# Nanobody edits against the outer-membrane lipoprotein carrier protein of Nevskiaceae

Target, the outer-membrane lipoprotein carrier protein: MKLRLFAALLGLASILPAHAEDPQTTLRKFVDGVQTLTADFSQVQSDEAGKVTGTSSGKIALSRPGKFRWTYEKPYAQLMVCDGKKIYLYDPDLAQVTVRSAEQALSGTPAALLSQKALLGDAYTLQDGGSENGASIVRLLPKSQDGDFKSIELWLSNGVPQRMRFHDQLGGKTDIRFTAIKTNPKIDAAQFSFTPPKGAEVVDGGG

Starting nanobody, numbered sequentially along the chain: QVQLQESGGGLVQPGGSLRLSCAASGTIFGFDSVGWYRQAPGKERELVASILFPFFISYAESVEGRFTISRDNVKNTLYLQMNSLKPEDTAMYYCRDKTSGSWGQGTQVTVSS

Predicted starting complex, target first:
């Protein structure tokens, strides 16, 4: 009677997924394997009930460490560029450029999260989110209870990001899907610089 | 540090409107994740609306469709337009710069029948 129970327990232990990739290894494949990236993106925002409250689309380029260009094209043009020192936020409809130190603003944005060389472990608890359509899901749980997001999910296929989902404190979701992904392309360095257009009002936060 | 000052509260009848303002000083307000919170008597402070950097806007279900959060980066000011006000909206309203952790002192909104 006891010997059969021990055999069953050993059998269950051998069935446990020994090949499940831990979340840090999954993220490391991305961080170590992808130094530059370009993609198209679509973004859907929804409320707690799943009602769509906004959609956007555009392009991303990033270059490690800490450089990115995140371009919203539809429905309204907006541009965010980090040159490694400063982040520029350009709204052409308002004719306004806002500028901030990259050091102060590196956390909390999708582009900064993807472009940071440091793995996400210090600010987040990493969890295995399972898999979906061949992509591994890494769930990032902020260690701070006062943060903007309850959780962030990142879909990775062979170290290449496919999707991101942000869960905010009000139960809203922002879902970002990447397409036309190119890993490690050569990117013109001018993509990561920004000169305010003539006539735009520039507001500099210093810092 | 960011210093925050709310204004625009007051007494209003049900169905009325108010526009709250939150003026920021000390650092650029318009790049931060920001929000409006409220606290009714005997209740915990709750998040009502937020702008998460750069452009992610979210609302509590109880105010969606009635309240609109916005900001003016030139004036360094956050707004809450409140329409179709209900007695349940009666509270002290606070703005917060979530990035710096700073709070305003609050402005009272009273919706009386």
């Amino acid at each position: 009677m006891k010997l059969r129970l021990f055999a069953a327990l050993l059998g269950l232990a051998s069935i446990l997924p020994a090949h499940a990739e831990d979340p840090q290894t999954t993220l490391r494949k991305f961080v170590d394997g992808v130094q530059t990236l370009t993609a198209d993106f679509s973004q859907v925002q929804s409320d707690e009930a799943g009602k769509v409250t906004g959609t956007s689309s555009g392009k991303i380029a990033l270059s490690r460490p800490g450089k990115f260009r995140w371009t919203y094209e539809k429905p309204y043009a907006q541009l965010m560029v980090c040159d490694g020192k400063k982040i520029y936020l350009y709204d052409p409809d308002l004719a306004q450029v806002t500028v901030r130190s990259a050091e102060q603003a590196l956390s909390g944005t999708p582009a900064a999260l993807l472009s940071q060389k440091a793995l996400l472990g210090d600010a987040y608890t990493l969890q295995d989110g399972g898999s979906e359509n061949g992509a591994s899901i890494v769930r990032l749980l902020p260690k701070s209870q006062d943060g903007d997001f309850k959780s962030i999910e990142l879909w990775l296929s062979n170290g290449v990001p496919q999707r991101m989902r942000f869960h905010d404190q009000l139960g809203g979701k922002t879902d970002i899907r990447f397409t036309a992904i190119k890993t490690n392309p050569k990117i013109d360095a001018a993509q990561f610089s920004f000169t305010p257009p003539k006539g735009a009002e520039v507001v500099d936060g210093g810092g | 540090q960011v210093q925050l000052q709310e204004s625009g509260g007051g007494l209003v009848q049900p169905g009325g409107s108010l526009r709250l303002s939150c003026a920021a000083s000390g650092t650029i307000f318009g790049f931060d994740s920001v929000g409006w919170y409220r606290q009714a008597p005997g209740k915990e402070r709750e998040l009502v609306a937020s702008i998460l950097f750069p452009f992610f806007i979210s609302y509590a279900e109880s105010v969606e469709g009635r309240f609109t959060i916005s900001r003016d980066n030139v004036k360094n000011t956050l707004y809450l337009q409140m329409n179709s006000l209900k007695p349940e909206d009666t509270a002290m309203y606070y703005c917060r710069d979530k990035t710096s952790g700073s709070w305003g002192q609050g402005t009272q909104v009273t919706v009386s029948s």

All structures and effects were computed rather than measured, with each outcome drawn from a comparison of how predicted interfaces scored.

## F31Y

F31Y, in CDR1 of the starting design, was predicted to be highly damaging. The binder's Phe31 had rested against target Thr98, Val99 and Arg100, whereas the mutant could not be placed on the target with confidence. Tyrosine adds only a hydroxyl, so the site may have lacked room or a hydrogen-bonding partner for a polar group at the ring's tip.

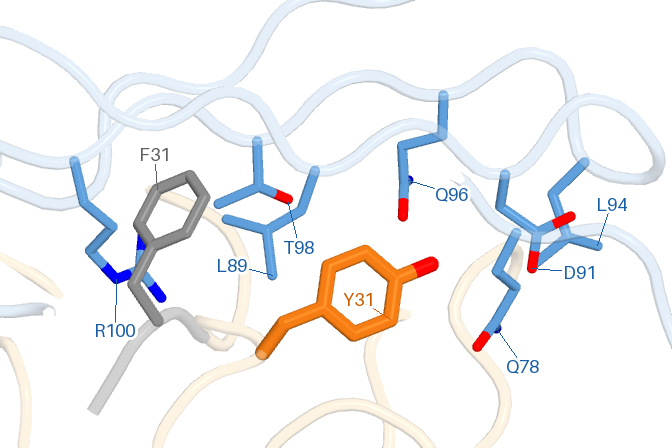
Close-up of F31Y near target Leu89, Thr98 and Arg100, with the old side chain in gray, the new one in orange and target residues in blue. In every panel, a dashed line is a polar contact in that particular model; some don't hold up in repeat predictions, and the text doesn't count them.

## F31V

F31V was predicted to be tolerated, scoring about level with the starting design. Val31 lay against target Leu89 and Arg100, while the binder's Ile28 gained contacts with target Thr98 and Arg100. A smaller nonpolar residue apparently sufficed, perhaps because Ile28 made up for some of the lost packing. The edit was not kept.

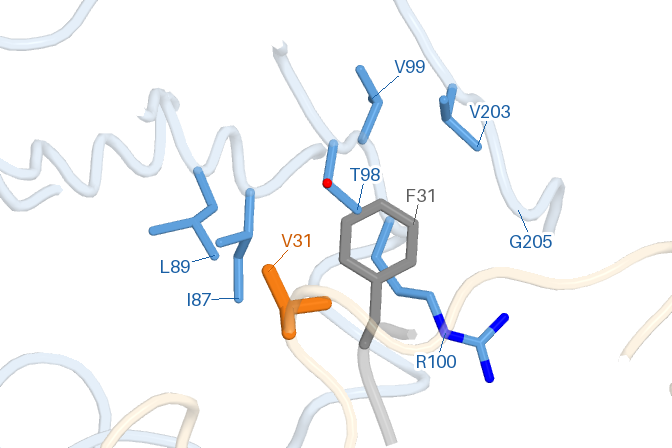
Close-up of F31V with target Leu89, Thr98, Val99 and Arg100.

## S33G

The CDR1 mutant S33G was predicted to bind far more weakly than the starting design. Ser33 had formed a hydrogen bond with target Asp148, and with glycine no reliable binding mode emerged. Loss of the hydroxyl was a plausible cause, although glycine could also have loosened the loop.

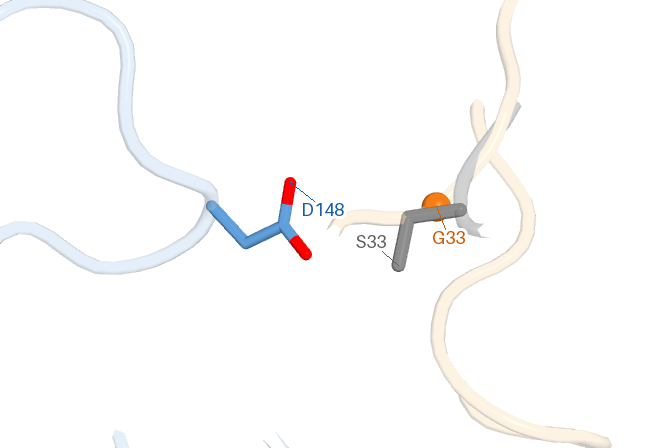
S33G beside target Asp148, with the mutant overlaid on the earlier design's pose.

## S33I

With S33I, predicted affinity was much lower than for the starting design, and the placement of the nanobody was uncertain. Isoleucine offers no side-chain hydrogen bond to the carboxylate of target Asp148. Since both a smaller and a larger residue fared badly, the serine hydroxyl that each removed seemed to matter.

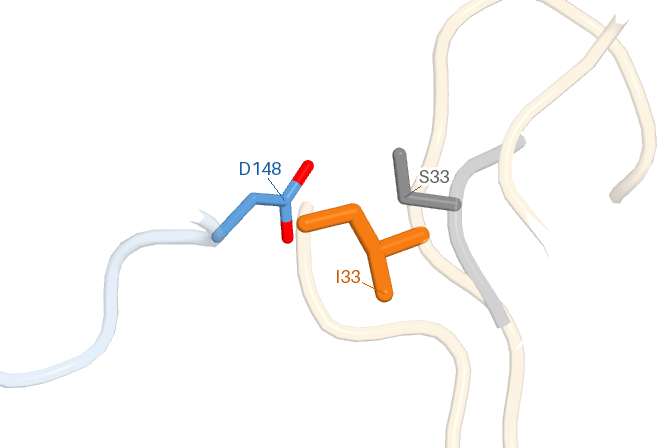
S33I beside target Asp148, with the mutant superimposed on the earlier design's pose.

## F31W/S33Y/L52V

F31W/S33Y/L52V was inferior to the starting design by the score. No dependable complex was modelled, leaving the new contacts unknown. The edits enlarged the ring beside target Arg100, replaced the serine bonded to target Asp148, and shortened CDR2 Leu52, which had touched target Asp148 and Phe149. Losing Ser33 fitted the earlier results, but no single edit could be blamed.

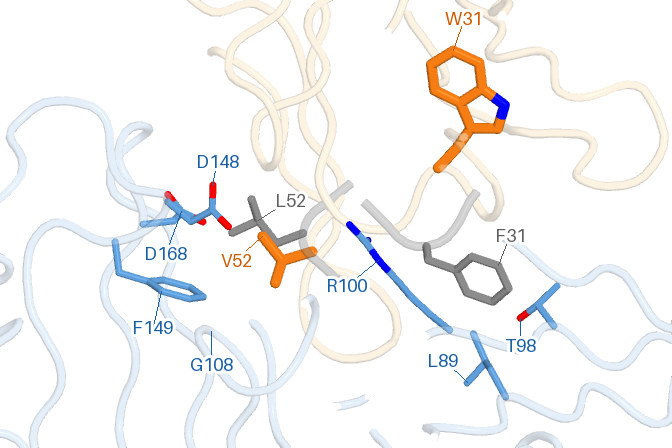
F31W and L52V near target Thr98, Arg100, Asp148 and Phe149, with the mutant overlaid on the earlier design's pose.

## D32S

D32S, in CDR1, was predicted to be harmless but no improvement, and was not retained. Asp32 had formed a salt bridge with target Arg100, which Ser32 only grazed. The binder's Phe31 gained contact with target Leu89, while its Phe55 lost that residue and its Ile28 lost target Val203. The salt bridge seemed dispensable, as can happen when pairing charges barely repays the cost of removing their water.

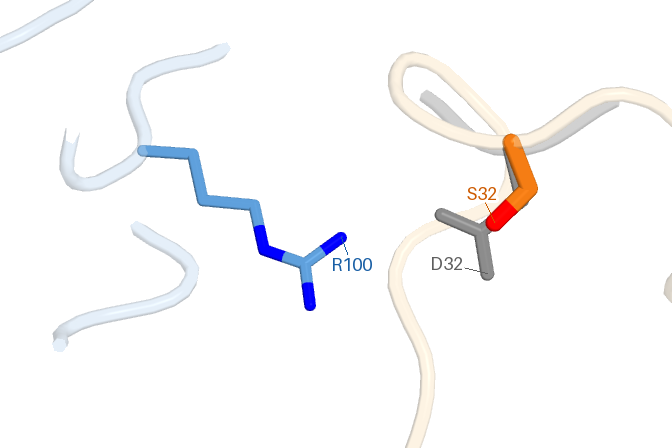
Close-up of D32S and target Arg100.

## S58V

The CDR2 edit S58V was predicted to be very harmful relative to the starting design. Ser58 had donated a hydrogen bond to target Asp168, and the valine mutant had no well-defined position on the target. A branched, nonpolar side chain probably left the carboxylate without its partner and may also have crowded it.

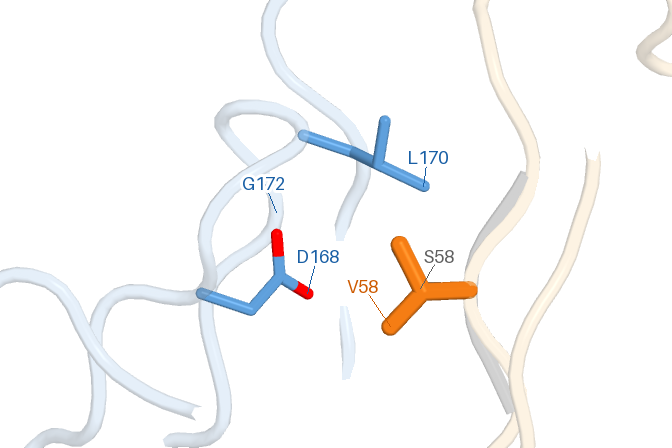
S58V near target Asp168, Leu170 and Gly172, with the mutant placed on the earlier design's pose.

## F55M

Predicted affinity was essentially unchanged by F55M, in CDR2, and the edit was not adopted. Phe55 had packed against target Tyr72, Gln78 and Leu89, of which Met55 kept only Tyr72. The binder's Phe31 picked up target Leu89, and its Pro54 lost target Met80. In this arrangement of the loop, a flexible hydrophobic residue could apparently stand in for the ring.

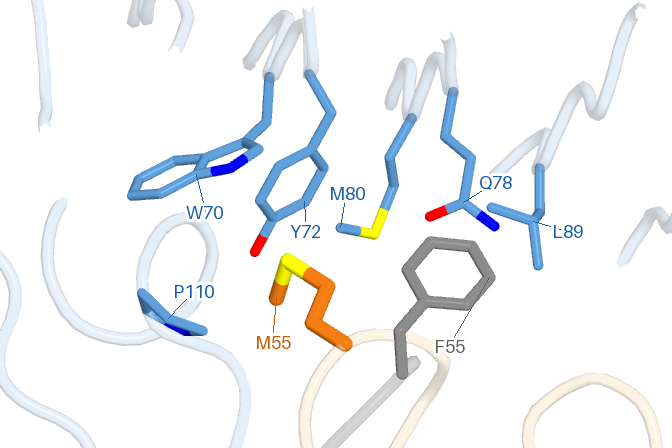
Close-up of F55M with target Tyr72, Gln78, Met80 and Leu89.

## K98I

K98I, in CDR3, was predicted to be tolerated without gain, so the starting design remained the best design so far. The salt bridge from Lys98 to target Asp148 gave way to glancing contact with target Asp146 and Asp148. New packing of binder Ile28 on target Thr98 and binder Leu52 on target Asp168 may have compensated. Asp148 thus seemed to need the binder's Ser33 more than its Lys98.

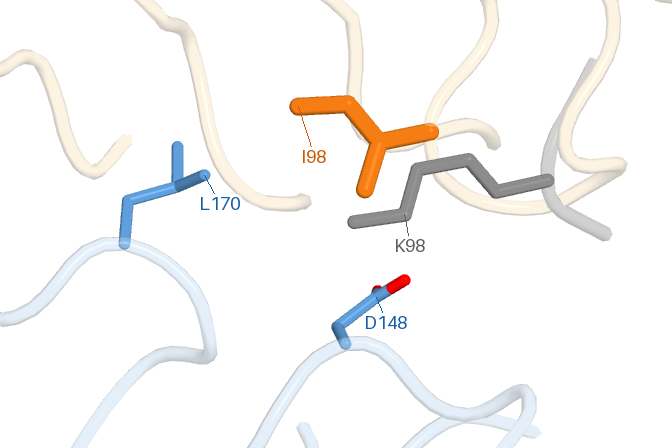
Close-up of K98I with target Asp148 and Leu170.

## L52I/F56L/K98R

L52I/F56L/K98R was predicted to be advantageous and became the best design so far. Ile52 preserved the contacts with target Asp148 and Phe149 and added Asp168. Leu56, also in CDR2, stayed against target Phe149 and Thr174 but lost Pro110. Arg98 kept the salt bridge to target Asp148 and added a hydrogen bond to the backbone of Gly147, while the binder's Arg96 paired with target Asp146.

Arginine can donate hydrogen bonds in several directions, which may have suited this acidic target loop. The edits came together, however, so the gain could not be assigned to any one.

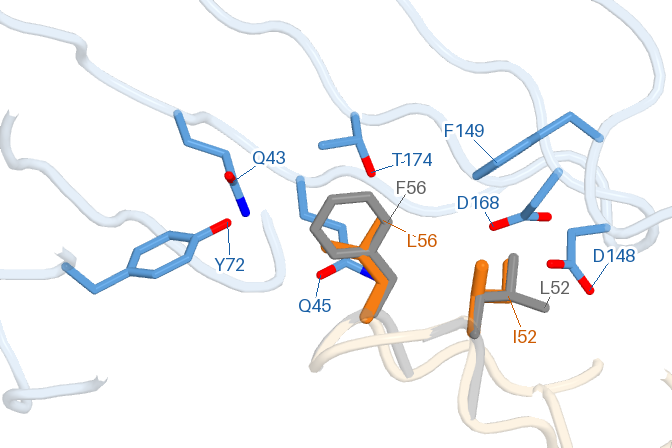
Close-up of F56L and L52I with target Asp148, Phe149, Asp168 and Thr174.

## L56G

Adding L56G gave a mutant that was predicted to bind more tightly than the best design so far, and it was carried forward. Gly56 gave up the packing on target Phe149 and Thr174 and only brushed Gln45. Its neighbor Phe55, however, left target Tyr72, Gln78 and Leu89 to settle among Gln43, Pro110, Phe149, Phe166, Thr174 and Ile176. The binder's Phe53 gained target Leu89.

Phe55 thereby took over and extended the site that residue 56 had occupied. Glycine probably provided the space and backbone freedom for the ring to enter this largely hydrophobic pocket.

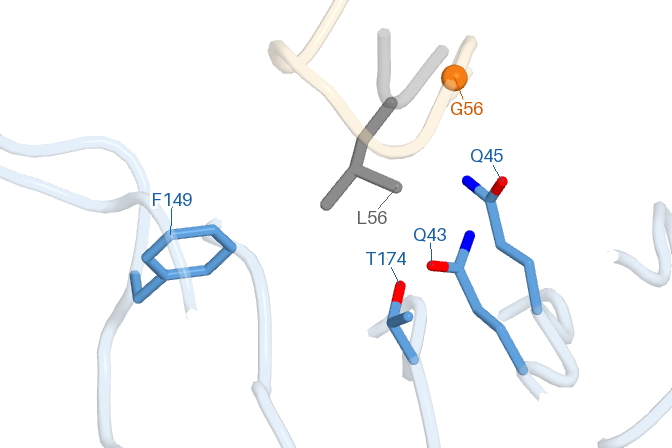
Close-up of L56G with target Gln43, Gln45, Phe149 and Thr174.

## F53I/G56L/S58T

F53I/G56L/S58T was far inferior by the score to the best design so far, and yielded no trustworthy complex. F53I removed a CDR2 ring that had lain against target Met80, Leu89 and Thr109. G56L reversed the preceding gain, and S58T put a methyl group beside the hydroxyl bonded to target Asp168. Leu56 had earlier been compatible with a defined complex, so the reversal alone seemed an insufficient explanation, but the individual effects were unresolved.

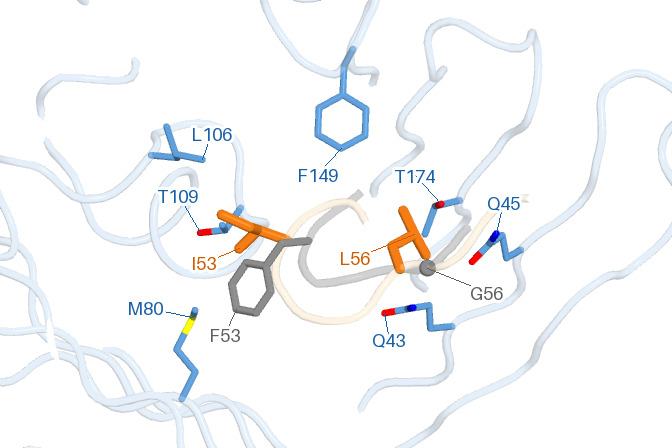
Close-up of F53I and G56L with target Met80, Thr109, Phe149 and Thr174.

## F55V

F55V lowered predicted affinity relative to the best design so far. Val55 still touched target Pro110, Phe149 and Thr174, and its backbone formed hydrogen bonds with target Gln45 and Thr174, but it did not reach Gln43, Phe166 or Ile176. The binder's Pro54 shifted from target Met80 to Tyr72. Valine was probably too short to fill the pocket. The neutral result for methionine had come with a longer side chain and before residue 55 moved to this site.

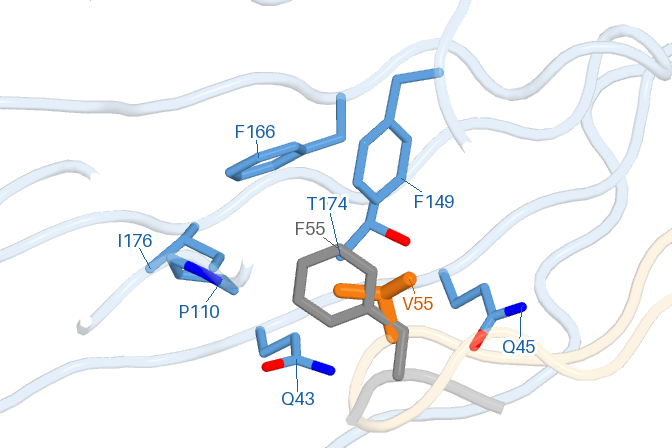
Close-up of F55V with target Pro110, Phe149, Phe166, Thr174 and Ile176.

## S33R/S50F/S58E

S33R/S50F/S58E was predicted to be severely damaging to the best design so far, and no convincing binding mode was found. The mutant lost the serines bonded to target Asp148 and Asp168, and gained a bulky ring at CDR2 position 50, where serine had just skimmed target Leu170. Glu58 might have repelled Asp168, and Arg33, despite its complementary charge, might have been too long to pair with Asp148. These possibilities could not be separated.

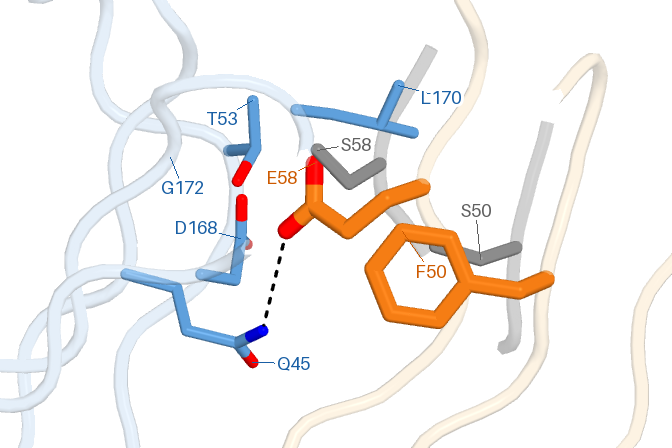
Close-up of S58E and S50F with target Gln45, Asp168, Leu170 and Gly172.

## G30R

G30R, in CDR1, was predicted to bind much more tightly than the best design so far, and was kept. Gly30 had made no consistent contact, whereas Arg30 formed a salt bridge with target Asp91, hydrogen-bonded to Gln78 and lay against Leu94. The binder's Phe31 exchanged packing on target Ile87 and Arg100 for Tyr90 and Asp91, and gained a backbone hydrogen bond to Arg100. Arginine likely suited the site because its charged tip could reach the polar groups while its long stem rested on the leucine.

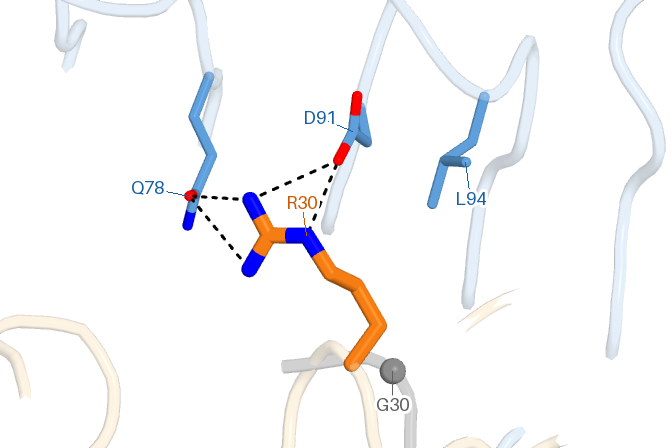
G30R with target Gln78, Asp91 and Leu94, with the previous binder overlaid on the new pose.

## The final design and the target's preferences

The best design overall carried G30R/L52I/F56G/K98R. It had a confidently modelled interface and was far superior to the starting design by the score.

Final sequence: QVQLQESGGGLVQPGGSLRLSCAASGTIFRFDSVGWYRQAPGKERELVASIIFPFGISYAESVEGRFTISRDNVKNTLYLQMNSLKPEDTAMYYCRDRTSGSWGQGTQVTVSS

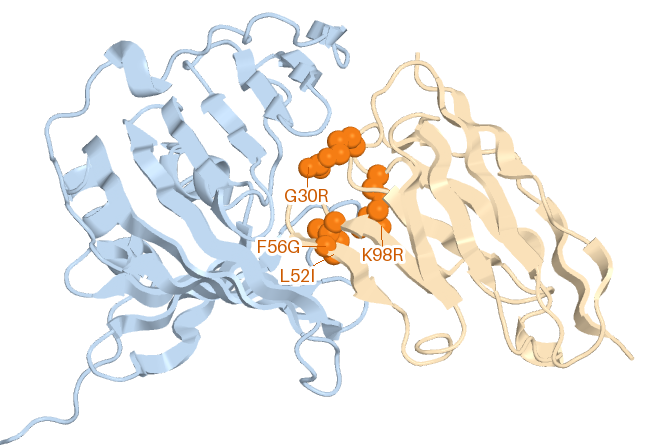
The whole final complex, with the target in pale blue, the binder in pale orange and the side chains that differ from the start as orange spheres.

The predictions favored a large hydrophobic residue at binder position 55, filling the pocket lined by target Pro110, Phe149, Phe166 and Ile176. Glycine at 56 appeared to permit this, and in the final model the backbones of Gly56 and Ile57 bonded to target Gln45. Binder Phe53 and Pro54 covered the neighboring surface around target Met80, though neither was varied alone.

Around this core, the predictions favored arginine at binder position 30, facing target Asp91 and Gln78, and serines at 33 and 58, bonded to target Asp148 and Asp168. Ile52 and Arg98 were supported only as part of a combined edit. In the starting design, position 31 accepted phenylalanine or valine, and the salt bridges from 32 and 98 could each be given up. Binder Glu61 and Glu64 remained near the like-charged target Glu48 and Asp47, and relieving this was untested.

The predictions argued against tyrosine at binder position 31, a short side chain at 55 once it occupied the pocket, and a return to bulk at 56. Most consistently, they disfavored replacing Ser33 or Ser58, since every mutant lacking either lost its well-defined place on the target.